# A minibinder for a CheX-like protein, swap by swap

The target is a chemotaxis phosphatase CheX-like domain-containing protein from Bacillus weihaiensis.

Target sequence: MTTTISDNFHILQSGVVHALEQVVPLQQKDVKMNPISSEISIQYGVLVGVTGAMKGKILYKGDLSLFRALGEMMFGMALEGDMLKSFTGELGNMISGGLCTYVSTKDIVIDITAPTIMDGNSSISGFKEAYQLSILFDNQEKLYVAILID

Starting binder, 94 residues: MKKEKPYTVTVEDSKGNSITKELSEDELFNNPPELKLLEKYLPDFTIDFTAKSKNRLKRLKRRGKFLKEVYLAKAKKKGVKAKVKLKFKKKKKK

Computed backbone of the complex, before any changes:
Amino acid sequence: MTTTISDNFHILQSGVVHALEQVVPLQQKDVKMNPISSEISIQYGVLVGVTGAMKGKILYKGDLSLFRALGEMMFGMALEGDMLKSFTGELGNMISGGLCTYVSTKDIVIDITAPTIMDGNSSISGFKEAYQLSILFDNQEKLYVAILID
Amino acid sequence: MKKEKPYTVTVEDSKGNSITKELSEDELFNNPPELKLLEKYLPDFTIDFTAKSKNRLKRLKRRGKFLKEVYLAKAKKKGVKAKVKLKFKKKKKK
Repeated sequence: MTTTISDNFHILQSGVVHALEQVVPLQQKDVKMNPISSEISIQYGVLVGVTGAMKGKILYKGDLSLFRALGEMMFGMALEGDMLKSFTGELGNMISGGLCTYVSTKDIVIDITAPTIMDGNSSISGFKEAYQLSILFDNQEKLYVAILID
Repeated sequence: MKKEKPYTVTVEDSKGNSITKELSEDELFNNPPELKLLEKYLPDFTIDFTAKSKNRLKRLKRRGKFLKEVYLAKAKKKGVKAKVKLKFKKKKKK
């Protein structure tokens, strides 16, 4: 168990991209990754914790229009209000579950905490290292995935 | 490597008929079999979720709440009065 920070990040990145391909019914048109050196702002999204062989947090954030589109495509009904928040949490569960399966194929065992809905102006700071994936889908919506490494 | 199946899902109708499946992470979250059962079995049933760890159980609680909301909303749209009960247990290791 001599995984470096660089290795852990690449493994988590690959796992998230793979999980998104399996879970999200939209084609990824563009994927960009950038380091984050300052606090992370969020208006809406879901936060999950990662423990076990790797420690950190993953934040899935985007516009409400993205989550509404996904919810309707995946569950066959319009989701609003509290139901949309519940869906956002379940989406976090689904992607993170796929991540768990992905890293297990590399003999890495992690656990995922229950998702926390982030709704309203918030900031996350105090992390040692963070990277953000920016994913553009074929419906022109974007998902941002922040990976925060302890 | 053999996939762990840390989840058990049981769906039971009001007459006591039941189906139980043991599921891995991806089997449960990527292709949720209970949604398909919910579409078939109106109006009343119980879903019993079992998980091997505290974090998995908490994730199931959020999942169960969401699935119940979706099911009841679909039933209401069809004019069907339905009841869903959710039970959550921690599974023994052995």

The site combines a helical surface of the target (including F75, S86, F87, E90, N93, M94 and T101), a loop carrying M77, and a strand and loop running from D111 to P115. The binder meets it mainly with helix 1 (D26, F29) and helix 2 (N55 to K74).

All structures and binding effects here are computed predictions, not experimental findings. Each variant is compared with the parent sequence, the best design so far.

## 1. R59E

With R59E, predicted binding drops sharply. In the parent, R59 on helix 2 hydrogen-bonds to target N93 and lies against target I112 and T113. Glutamate is shorter and oppositely charged, perhaps a poor match for a site containing acidic residues. The model cannot place this variant reliably.

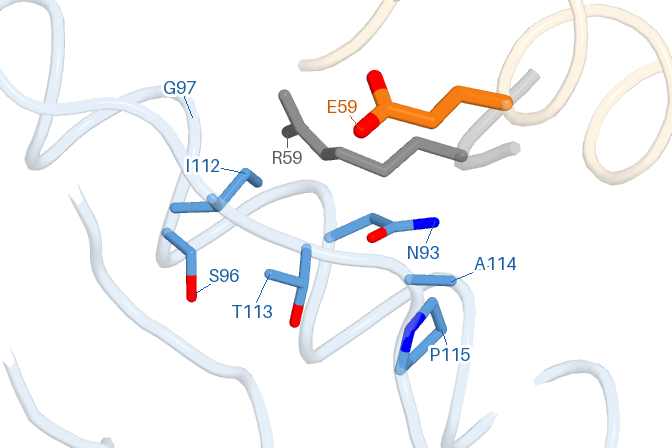
R59E near target N93, I112 and T113, with the old side chain gray, the new one orange and target residues blue. Only one of the repeated predictions is pictured each time, with dashes for its possible hydrogen bonds; the text goes by what most predictions agree on, which may be fewer bonds.

## 2. R59N

Judged against the parent, the R59N variant's modelled hold is far looser. Again no dependable binding arrangement emerges. Asparagine is neutral, so charge repulsion cannot explain both results. Arginine's reach and positively charged, hydrogen-bonding tip probably matter, and R59 stays.

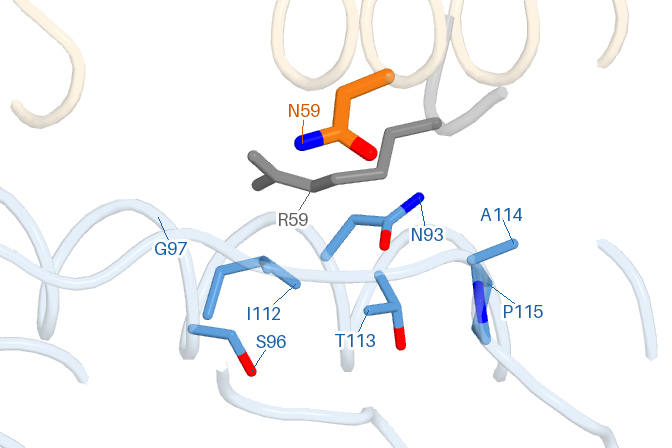
R59N beside target N93, I112 and T113.

## 3. F29L+E69Q+K74R

Introduced together, F29L+E69Q+K74R severely compromise predicted affinity. In the parent, F29 rests on target N93 and M94, E69 grazes target M83 and S86, and K74 hydrogen-bonds to the target's F75 backbone. The variant has no trustworthy placement, and no single swap can be blamed. None is kept.

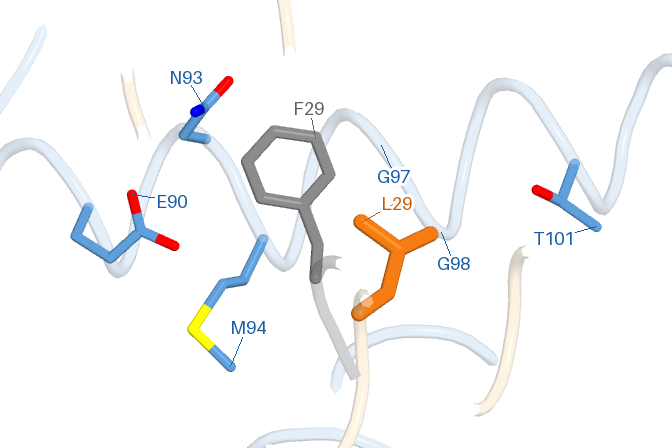
The F29L swap near target N93 and M94.

## 4. R63H

The R63H variant is expected to associate more readily than the parent. On helix 2, arginine's salt bridge with target E90 gives way to a histidine hydrogen bond, with packing preserved. Binder R62 also gains a hydrogen bond to the target's P115 backbone. The compact ring may satisfy E90 while letting its neighbor settle. R63H joins the parent sequence.

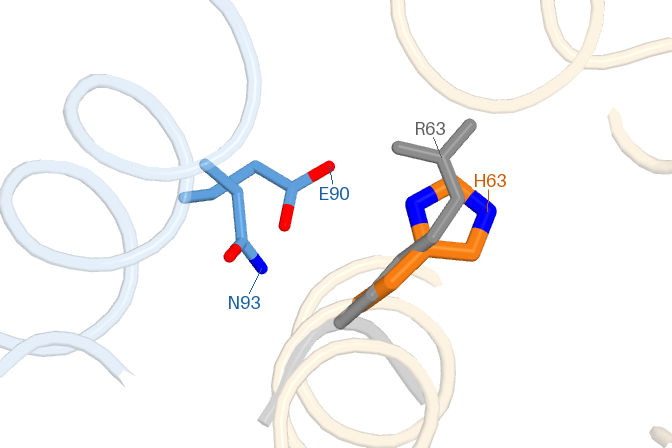
R63H with target E90 and N93.

## 5. F29S

Against the target, F29S makes for a worse binder in the model. The helix 1 phenylalanine covered target N93 and M94, whereas serine only brushes target V23 and M94. The binder shifts: R62 gains a hydrogen bond to target N93, but R59 loses two, and N55 leaves target T113. Serine seems too small to replace the ring's packing, and F29 remains.

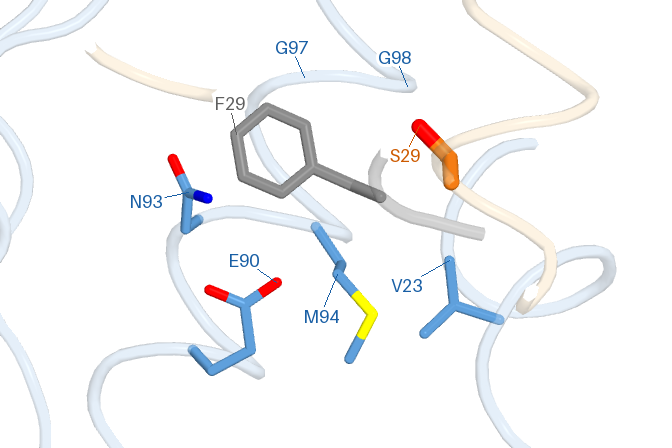
F29S among target V23, N93 and M94.

## 6. F29N

With F29N, binding rises, per the model. Asparagine sits against target V23 and M94 and hydrogen-bonds to the M94 backbone. The binder shifts, with the same losses at R59 and N55 as under serine. This time, though, helix 1 gains hydrogen bonds from E25 to target T101 and from D26 to target H18. That polar anchoring plausibly outweighs the lost ring. F29N is carried forward.

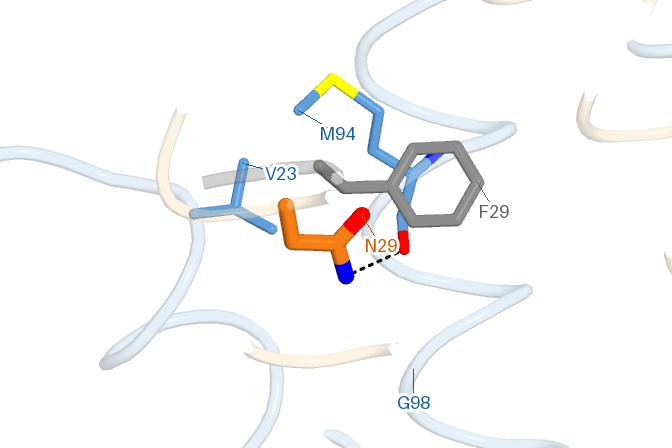
F29N near target V23 and M94, with the old binder laid onto the new pose.

## 7. N31P+L35I+K90L

Compared with the parent, the N31P+L35I+K90L variant has a firmer predicted hold. Binder positions 31 and 35 lie in a loop, and 90 in a strand. None of the new residues touches the target consistently, N31's faint contact with target M74 disappears, and binder R56 loses a hydrogen bond to target T101. The contacts do not explain the gain, and no swap can be credited alone. All three are kept.

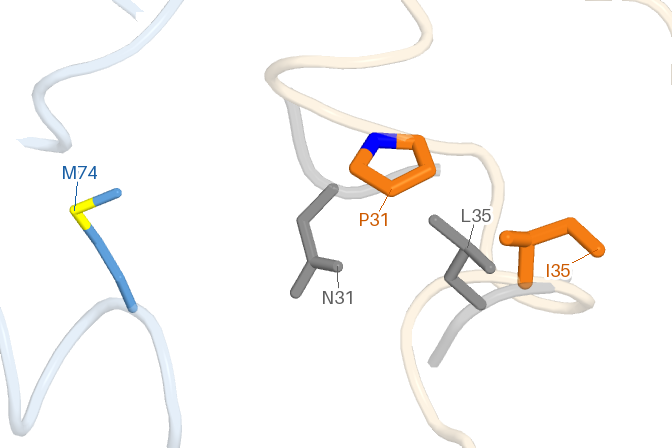
N31P and L35I with target M74.

## 8. K77P

Introduced into the binder, K77P gives a greatly reduced computed affinity. The lysine, on helix 2, only skims target M77, yet the variant cannot be docked with confidence. Proline lacks the backbone NH that helical hydrogen bonding needs, so it probably distorts the helix near binder A73 and K74. The parent is retained.

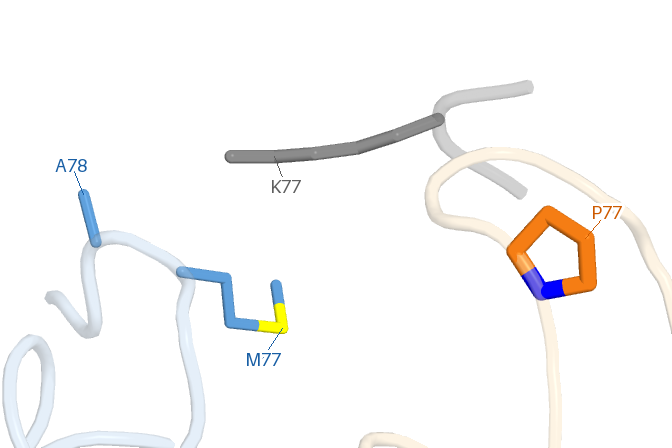
K77P near target M77 and A78, with the variant laid onto the earlier design's pose.

## 9. K77L

The K77L variant associates more readily than the parent, by prediction. Leucine touches target M77 as lightly as lysine did, and the only new contact is distant, between binder D26 and target H18. Leucine favors helices and may suit a methionine neighbor, but the contacts offer no clear explanation. K77L enters the parent sequence.

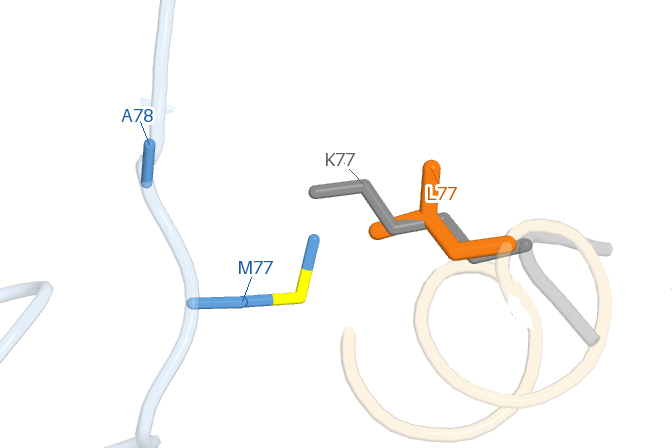
K77L beside target M77 and A78.

## 10. E69K

E69K makes for an essentially unchanged binder in the model. Like glutamate, lysine at this helix 2 position leans on target M83 and hydrogen-bonds to target S86, although binder A73 loses touch with M83. Since reversal is tolerated, charge appears unimportant here. The parent keeps E69.

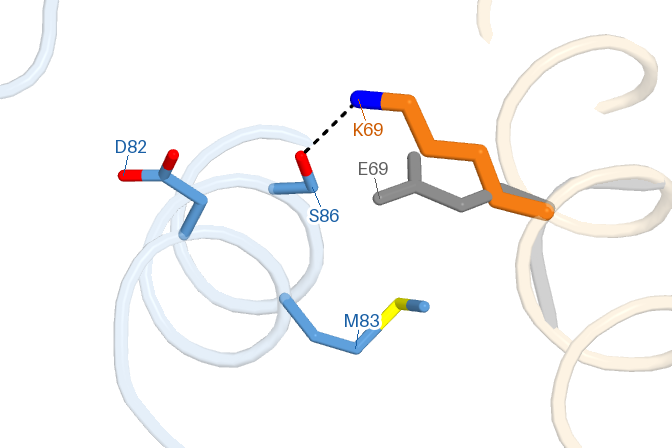
E69K with target D82, M83 and S86.

## 11. N29S

With N29S, modelled binding drops. Asparagine contacts target Q22, V23 and M94 and hydrogen-bonds to the M94 backbone, while serine keeps only V23. Binder D26 also lets go of target H18, and binder H63 of target M94. Serine has now fallen short of both phenylalanine and asparagine, suggesting that polarity is insufficient without reach. N29 stays.

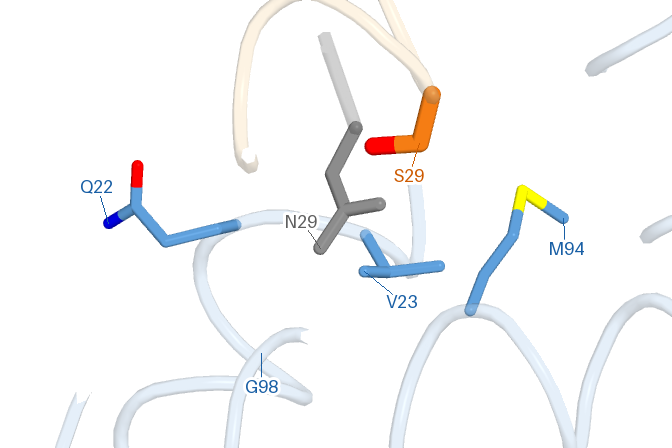
N29S among target Q22, V23 and M94.

## 12. E69Y

Judged against the parent, the E69Y variant's predicted hold is neither firmer nor looser. Tyrosine lies against target M83 and S86 but gives up the hydrogen bond to S86. Acidic, basic and aromatic residues fare similarly, so that bond looks dispensable. The parent is unchanged.

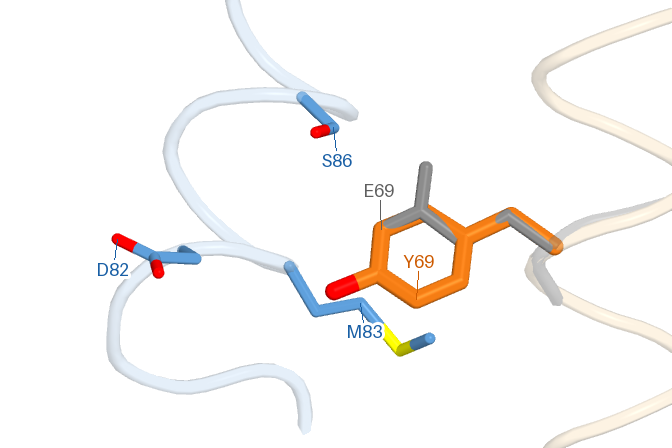
E69Y with target D82, M83 and S86.

## 13. E39Y

Placed in a binder loop, E39Y heavily compromises expected affinity. Glutamate makes only glancing contact with target F75, tyrosine makes no consistent contact, and binder D26 loses its packing against target H18. These small changes do not account for so large a fall; the ring may disturb the loop's own shape. The swap is dropped.

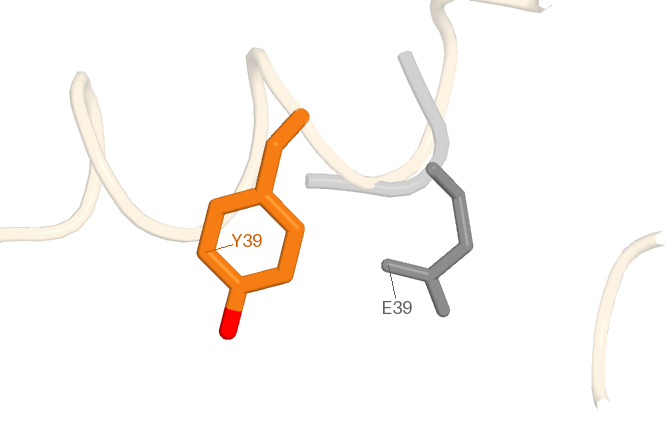
E39Y with the old binder laid onto the new pose and no target residue close enough to draw.

## 14. R59L

The R59L variant is predicted to associate far less readily than the parent. By now R59 forms a salt bridge with target D111, lies along target N93, G97 and I112, and hydrogen-bonds to N93 through its own backbone. Leucine could supply some packing but no salt bridge, and the model finds no convincing complex. As with glutamate and asparagine, the loss of a long, positive side chain is the likely cause. R59 is retained.

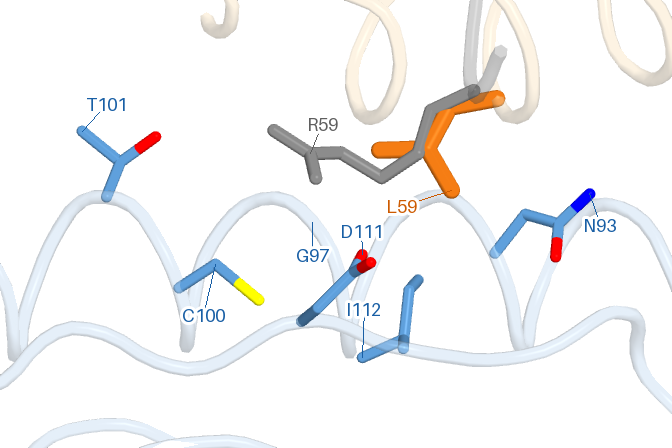
R59L near target N93, G97, D111 and I112.

## 15. N55H

Against the target, N55H makes for a worse predicted binder. On helix 2, asparagine both touches and hydrogen-bonds to target D111. Histidine keeps the touch but loses the bond, perhaps because its ring presents a donor at the wrong angle. N55 stays.

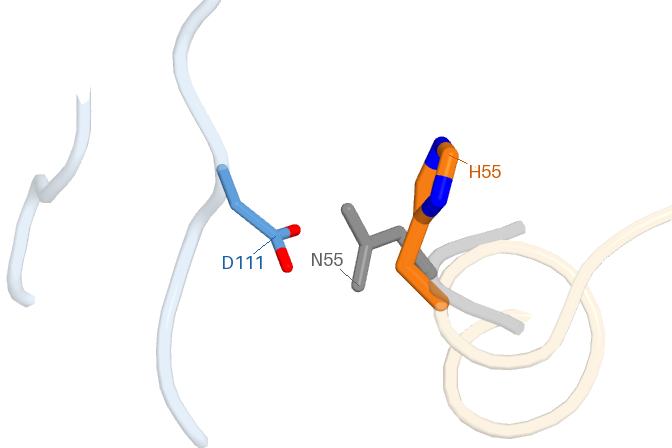
N55H beside target D111.

## What this target wants

The best design carries F29N+N31P+L35I+R63H+K77L+K90L. Its predicted binding is far better than the starting binder's, and its interface is modelled with confidence.

Final sequence: MKKEKPYTVTVEDSKGNSITKELSEDELNNPPPEIKLLEKYLPDFTIDFTAKSKNRLKRLKRHGKFLKEVYLAKAKLKGVKAKVKLKFKLKKKK

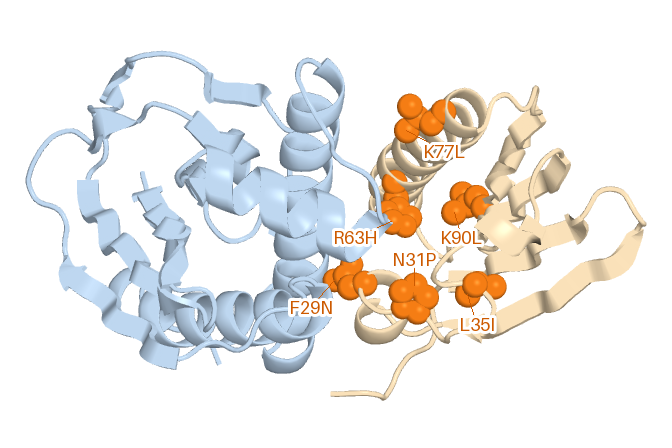
The whole final complex, with the target pale blue, the binder pale orange and side chains that differ from the start as orange spheres.

The predictions favor arginine at binder position 59, spanning target N93 to D111, with asparagine at 55 also bonding to D111. They prefer histidine to arginine at 63, facing target E90. At 29 they favor asparagine, which reaches the target's M94 backbone and is accompanied by hydrogen bonds from binder E25 and D26 to target T101 and H18.

Binder F66, L67, V70 and A73 provide nonpolar cover around target F75, F87 and M77, though no swap tests them. Leucine is preferred at binder position 77, and 69 accepts varied chemistry.

The model argues against glutamate, asparagine or leucine at binder position 59, serine at 29, histidine at 55, proline at 77 and tyrosine at 39. The last two show that a residue making little contact with the target is not necessarily free to change.